Client: How can a small protein grip a site where greasy strand residues lie among charged side chains and backbone groups needing hydrogen bonds? My target is the transposase IS110-like N-terminal domain-containing protein from Sphingomonadaceae, possibly just one domain of it.

Target: MAIYAGLDVSDKTTHMCVVDADGKVLRRDVVASDPDVLAKWLNRHCTELARVVLETGTMSTFLYHGLFERGVAVECICARHAKGVGRAML

Starting 89-residue minibinder: SPLSFMENPKVREALFNFLGLSDDVSRVLRVPGDPEPIEFSMEQYLRLIRIFKSGASEEEFVRRARDLGVSPEAARHLYRYLEVLKKRQ

The predicted pose of the binder on its target:
Amino acid sequence: MAIYAGLDVSDKTTHMCVVDADGKVLRRDVVASDPDVLAKWLNRHCTELARVVLETGTMSTFLYHGLFERGVAVECICARHAKGVGRAML
Amino acid sequence: SPLSFMENPKVREALFNFLGLSDDVSRVLRVPGDPEPIEFSMEQYLRLIRIFKSGASEEEFVRRARDLGVSPEAARHLYRYLEVLKKRQ
Repeated sequence: MAIYAGLDVSDKTTHMCVVDADGKVLRRDVVASDPDVLAKWLNRHCTELARVVLETGTMSTFLYHGLFERGVAVECICARHAKGVGRAML
Repeated sequence: SPLSFMENPKVREALFNFLGLSDDVSRVLRVPGDPEPIEFSMEQYLRLIRIFKSGASEEEFVRRARDLGVSPEAARHLYRYLEVLKKRQ
């Protein structure tokens, strides 16, 4: 069964939420914000992991690349802002 | 089978709630590229996924992406990213 993980990233810790294809929460945890630690946690607890989802952010970008390099199917999303304040990211 | 979590409304809703994102239809998918991330609206992304799944070549994908307002450079980047996602299914 395909499962999905959402990662709510902070500087030191990441809150993990694992859901199934029906959106049912299977597991929650708090893990160190380290790409090696996160990848190992995902491998241990997510045998049918389809996608990992992050929200845009400085630490999120670092973890995104780290997970991507480790073979994780990671997706990064952003809520569109009404104005272009801080448009350096474009 | 879904290529992206965005294709599954139940998964999308659950993860948006977890991340504290509203269910506003205007989402921007960021595909990090060197040196800058490349952004897509959720509508663009989902339509481009359908084109990708139809078996379009990279050239056809880029051409059809242009009709949706996506530059050729961004479209090529997305196509190659979707190839990675498909490979990692």

Consultant: It has to match both kinds of chemistry. Every structure and outcome here is computed, with nothing measured in a lab.

Client: The first candidate puts methionine in place of binder Leu3, isoleucine for Ser4 and asparagine for Leu29. Leu3 hydrogen-bonds through backbone to target Arg51, Ser4 bonds to target Glu75, and Leu29 grazes target Cys76 and Ile77. What's the verdict?

Consultant: Unfavourable, with weaker predicted binding. Met3 keeps its bond and Asn29 gains a backbone bond to target Cys76, but Ile4 cannot replace serine's hydroxyl bond. That loss may contribute. The start remains the running best.

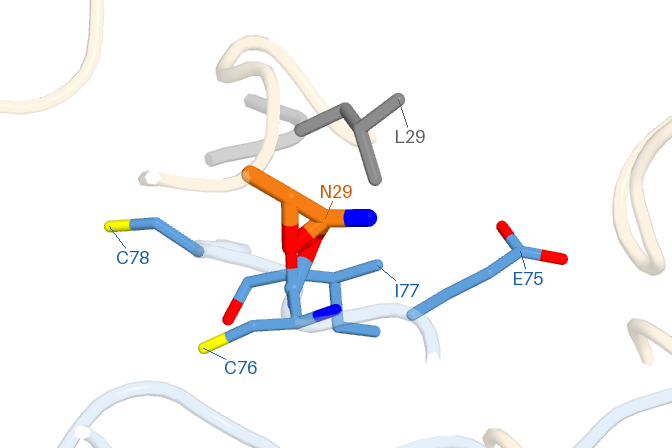
Asparagine in place of Leu29 near target Cys76 and Ile77, with the old side chain gray, the new orange and the target blue. Dashes in these pictures mark polar contacts in a single prediction; the discussion ignores those that don't recur across predictions.

Client: Take arginine in place of Lys10, which lies against target Asp22, and leucine for Tyr81, which brushes target Tyr64, Val74 and Glu75. Is the association less stable?

Consultant: No, predicted stability is about the same, so neither is kept. Arg10 forms a salt bridge with Asp22, while Leu81 makes no lasting contact. Preserving the positive charge probably changes little.

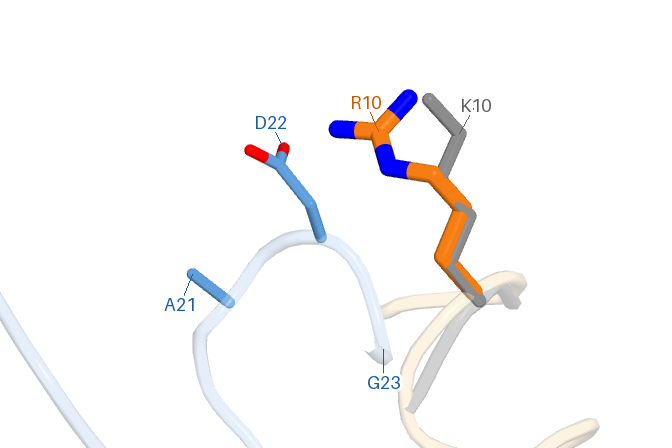
Arginine in place of Lys10, beside target Asp22.

Client: Next come histidine in place of Met6, arginine for Phe16 and tyrosine for Phe18. Met6 and Phe16 touch target Ile77; Phe18 covers target Gly6 to Asp8 and His15 to Cys17. Stronger binder or weaker?

Consultant: Much weaker in the prediction, with no reliable placement on the target. Putting polar groups against Ile77 could be costly, but these edits can't be separated here. All are dropped.

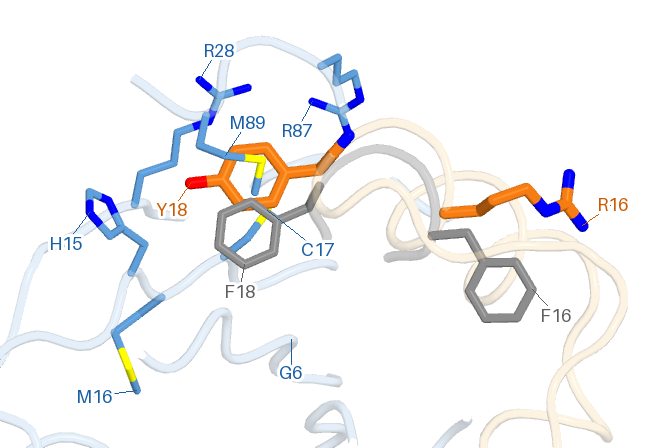
Tyrosine for Phe18 and arginine for Phe16, with target His15, Cys17 and Arg87.

Client: I'm considering ordering glutamate in place of Leu29, the residue skimming target Cys76 and Ile77. Better or worse?

Consultant: Neither; predicted binding is about the same, and the edit isn't kept. Glu29 has no stable target contact, though binder Glu39 gains a salt bridge to target Arg87. Side chain 29 seems peripheral.

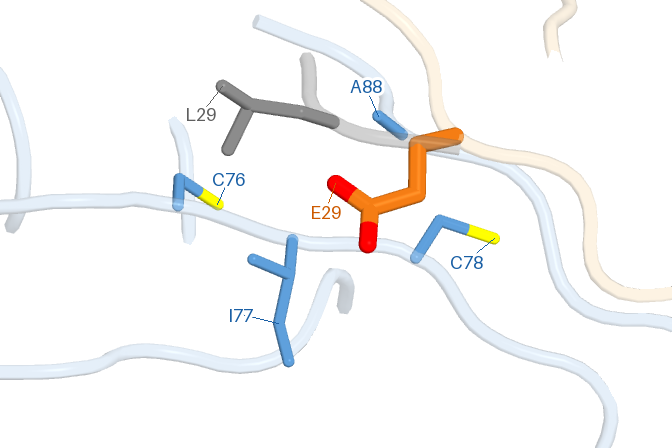
Glutamate in place of Leu29, near target Cys76 and Ile77.

Client: Consider tryptophan in place of Ser4, valine for Phe5 and threonine for Leu15. On the target, Ser4 bonds to Glu75, Phe5 contacts Tyr4, Val53, Glu75 and Ile77, and Leu15 contacts Ala5, Val19 and Val53. Does affinity improve?

Consultant: No, predicted affinity drops, so the start stands. Trp4 rests on target Arg51 and Glu75 without serine's bond, Val5 misses Ile77, and Thr15 retains only Val53. The smaller side chains probably underfill the hydrophobic surface.

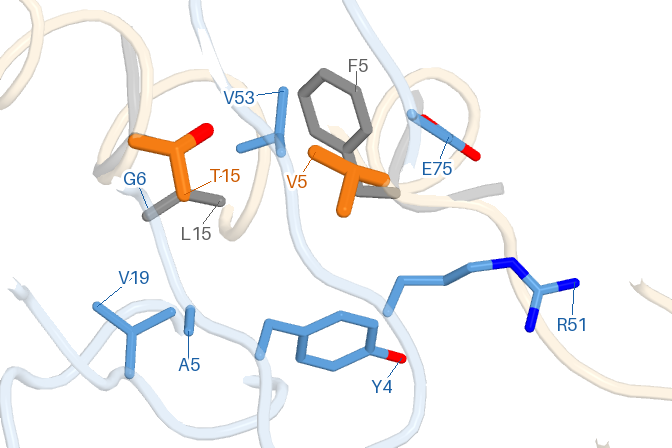
Valine for Phe5 and threonine for Leu15, around target Tyr4, Val19 and Val53.

Client: With tyrosine in place of that same Leu15, and methionine for Glu39, which pairs with target Arg80, is affinity lost or gained?

Consultant: Predicted affinity falls sharply, and no dependable complex emerges. Tyrosine may crowd leucine's space, and methionine cannot form a salt bridge. Either could matter, and both are discarded.

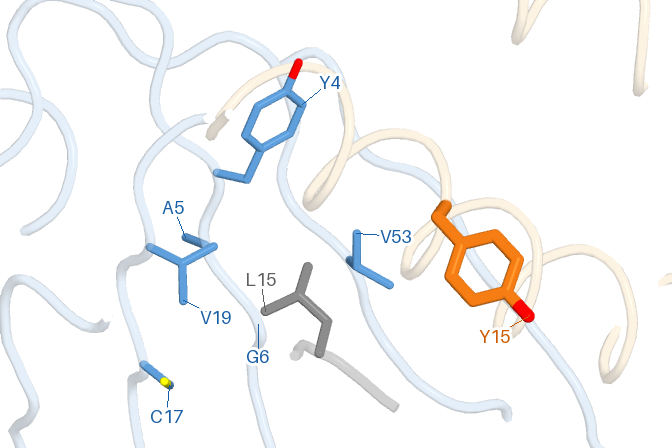
Tyrosine in place of Leu15, overlaid on the earlier pose near target Ala5, Val19 and Val53.

Client: What's the verdict on tyrosine in place of Phe18 alone, where the ring spans the target strands carrying Gly6 and Cys17?

Consultant: Neutral; predicted binding is essentially unchanged, and Phe18 stays. Tyr18 gives up target Gly6, Leu7 and Met16 but reaches Arg28 and hydrogen-bonds to the His15 backbone, perhaps an even trade. The earlier collapse therefore likely involved the edits at binder positions 6 or 16.

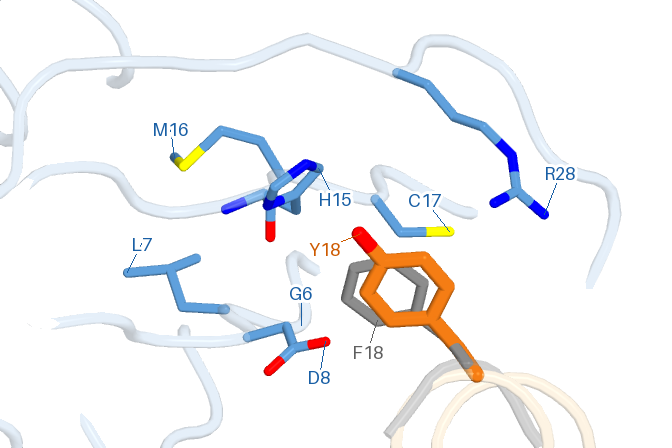
Tyrosine in place of Phe18, among target His15, Cys17 and Arg28.

Client: Try glycine in place of Leu3, with its backbone bond to target Arg51, and alanine for Val11, which touches target Tyr4 and Ala21. Is the association less stable?

Consultant: Yes, it's predicted to be less stable, so neither stays. Ala11 loses Ala21, and both Gly3 and binder Leu85 lack their former bonds to Arg51. Added flexibility and reduced bulk may loosen this corner.

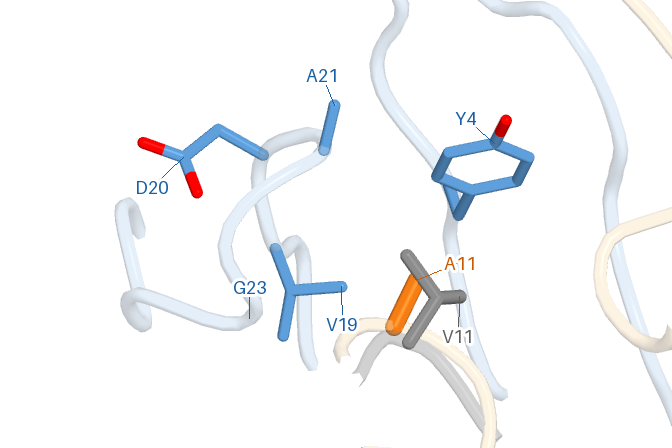
Alanine in place of Val11, near target Tyr4 and Ala21.

Client: Now take lysine in place of that Val11, histidine for Leu19, which contacts target Asp8, and leucine for Ser26, which just reaches target Arg80. Stronger or weaker?

Consultant: Far weaker by prediction, without a trustworthy binding arrangement, so all are dropped. Burying lysine's charge in valine's snug position is one possible cause.

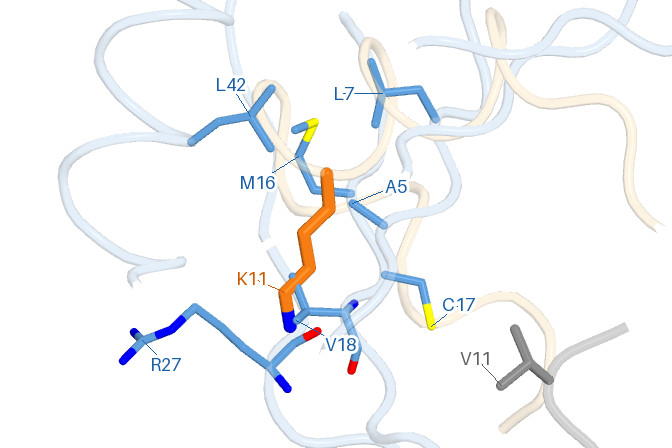
Lysine in place of Val11, overlaid on the earlier pose, with target Ala5, Cys17 and Val18.

Client: Suppose I order valine in place of Ser26, tyrosine for Arg27 and methionine for Leu85. Ser26 and Arg27 sit lightly by the target's Cys78 to Arg80; Leu85, in the fourth helix, touches target Arg51 and bonds to it through backbone. Better or worse?

Consultant: Better; predicted binding improves, and this becomes the running best. Val26 pairs its backbone with Arg80, Tyr27 meets target Ala79, and Met85 adds target Ala73 while holding Arg51. Valine and tyrosine suit strands and may steady the pairing, though no edit earns individual credit.

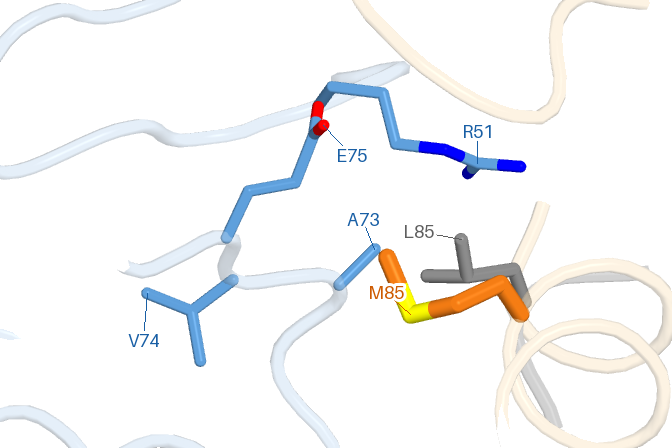
Methionine in place of Leu85, beside target Arg51 and Ala73.

Client: On that design, put leucine in place of Phe16, now only grazing target Ile77, and arginine for Tyr81, loosely near target Tyr64 and Phe68. Does affinity improve?

Consultant: Yes, predicted affinity rises, and both edits join the running best. Leu16 remains marginal, while Arg81 hydrogen-bonds to Tyr64 and lies against Phe68. Binder Asp24 also takes over backbone pairing with target Arg80. Arginine's long stem and polar tip plausibly suit this aromatic helix face, but it isn't tested alone.

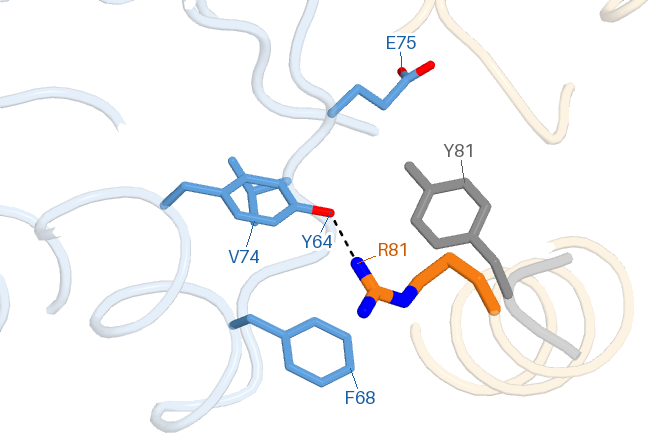
Arginine in place of Tyr81, by target Tyr64 and Phe68.

Client: Consider methionine in place of Val26 and asparagine for Met85. Val26 now pairs with target Cys78 and touches Arg80; Met85 contacts target Arg51, Ala73 and Glu75. Loss or gain?

Consultant: A large predicted loss, so neither is adopted. Met26 pairs with Arg80 instead of Cys78, and Asn85 holds only Arg51. Altered strand pairing and lost hydrophobic contact could both contribute.

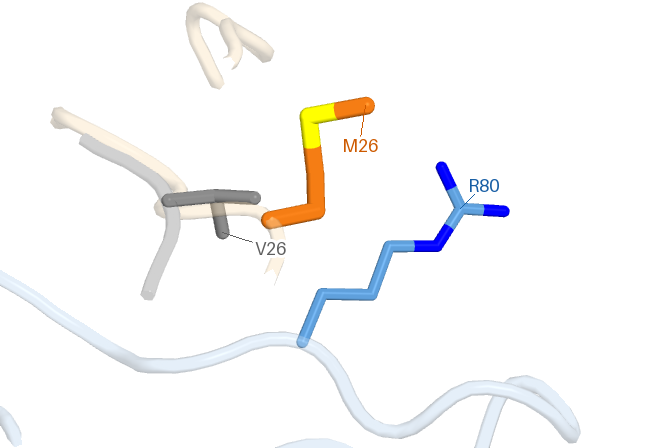
Methionine in place of Val26 near target Arg80, with the old binder overlaid on the new pose.

Client: What's the verdict on valine in place of Leu15, still against target Ala5, Val19 and Val53, with phenylalanine for Leu19, beside target Asp8?

Consultant: Very unfavourable, with much weaker predicted binding; both are dropped. Val15 keeps only Val53, Phe19 spreads across target Gly6 to Asp8, Val53 to Glu55 and Ile77, and the binder shifts. The ring's extra contacts may come at the expense of overall fit.

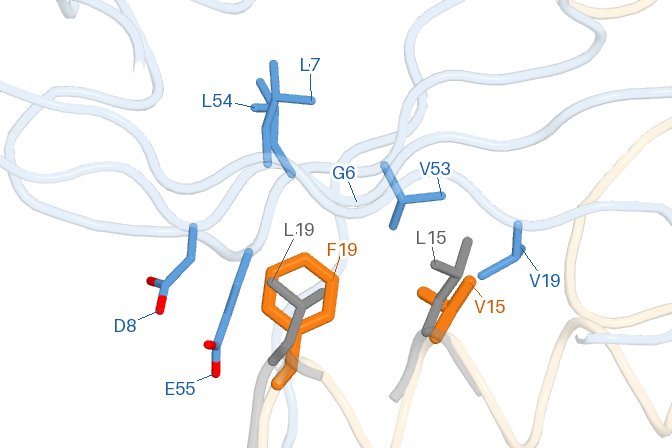
Phenylalanine for Leu19 and valine for Leu15, near target Asp8, Val19 and Val53.

Client: Take threonine in place of Ala14, which touches target Gly23, isoleucine for that Leu15, and leucine for the broadly contacting Phe18. Is the association less stable?

Consultant: Yes, far less stable in the prediction, so the running best holds. Thr14 bonds to the Gly23 backbone, but Ile15 keeps only target Val53 and Leu18 only target Cys17. Hydrophobicity alone seems insufficient without the matching shape.

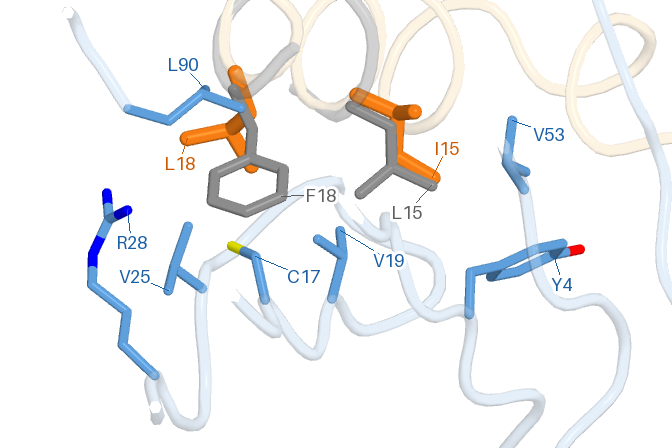
Leucine for Phe18 and isoleucine for Leu15, near target Cys17, Val19 and Val53.

Client: Loop residue Arg30 hydrogen-bonds to target Thr56 and Thr61 and leans on Thr61 and Tyr64. With methionine in place of Arg30, is the binder stronger or weaker?

Consultant: Stronger, by prediction, making this the running best. Met30 gives up the hydrogen bonds, keeps Thr61 and Tyr64, and adds target Cys76. Binder Val28 also gains target Thr56. A flexible nonpolar chain probably suits this spot better than a charge that must shed water.

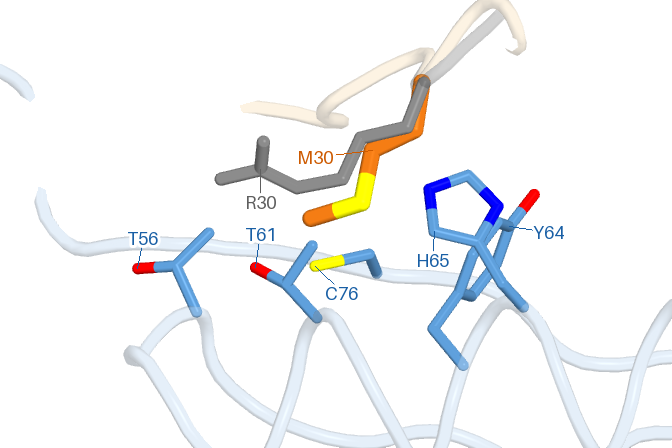
Methionine in place of Arg30, among target Thr61, Tyr64 and Cys76.

Client: Should I order proline in place of Ser71, which touches target Leu90, with glutamate for Gln89, faintly contacting target Leu49 and Arg51? Better or worse?

Consultant: Neither; predicted binding is about the same, so they're left out. Pro71 loses Leu90, Glu89 hardly reaches Arg51, and binder Ile38 and Phe40 leave target Ala88. These contacts with the target's tail may count for little.

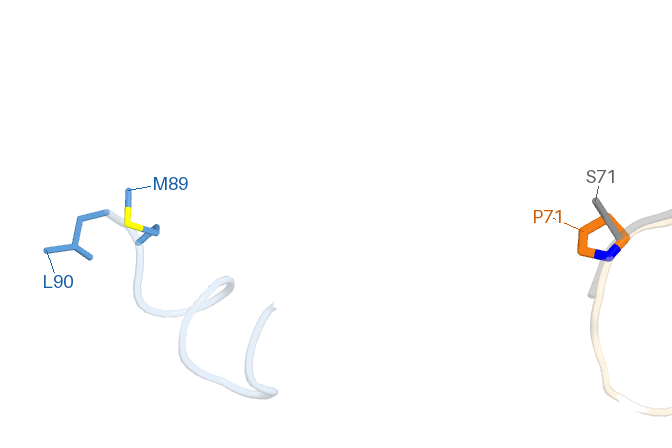
Proline in place of Ser71, near target Met89 and Leu90.

Client: Which design is best overall?

Consultant: The one combining the edits to Val26, Tyr27, Met85, Leu16, Arg81 and Met30. It has a confidently modelled interface and is predicted to bind far better than the start.

Its sequence: SPLSFMENPKVREALLNFLGLSDDVVYVLMVPGDPEPIEFSMEQYLRLIRIFKSGASEEEFVRRARDLGVSPEAARHLYRRLEVMKKRQ

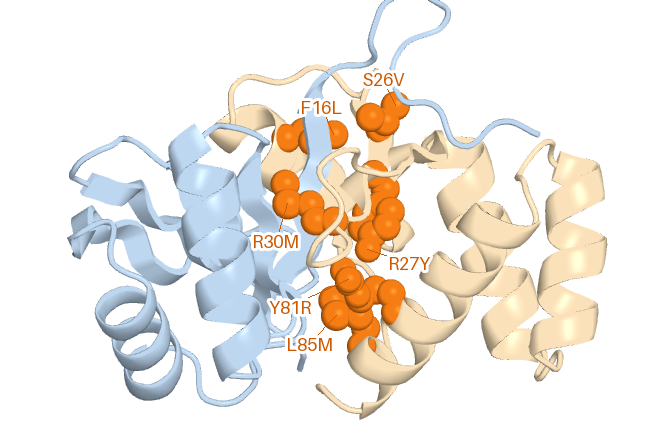
The final complex, with the target pale blue, the binder pale orange and the changed side chains as orange spheres.

Client: So what does this target want?

Consultant: The predictions favour a closely fitted hydrophobic centre: binder Phe5, Val11 and Leu15 over the target's Tyr4, Val19 and Val53 region, and an aromatic ring at binder position 18, either phenylalanine or tyrosine. They also favour a binder strand, with Val26 and Val28, paired along target Cys76 to Cys78.

Around that, they favour binder Ser4 bonding to target Glu75, Arg81 against target Tyr64 and Phe68, and Met85 by target Arg51 and Ala73. Methionine at binder position 30 is the only gain traced to a single edit.

The predictions argue against shrinking the central side chains, adding charge among them, or disturbing the strand pairing. Every replacement of binder Leu15 accompanies weaker predicted binding, though always alongside other edits.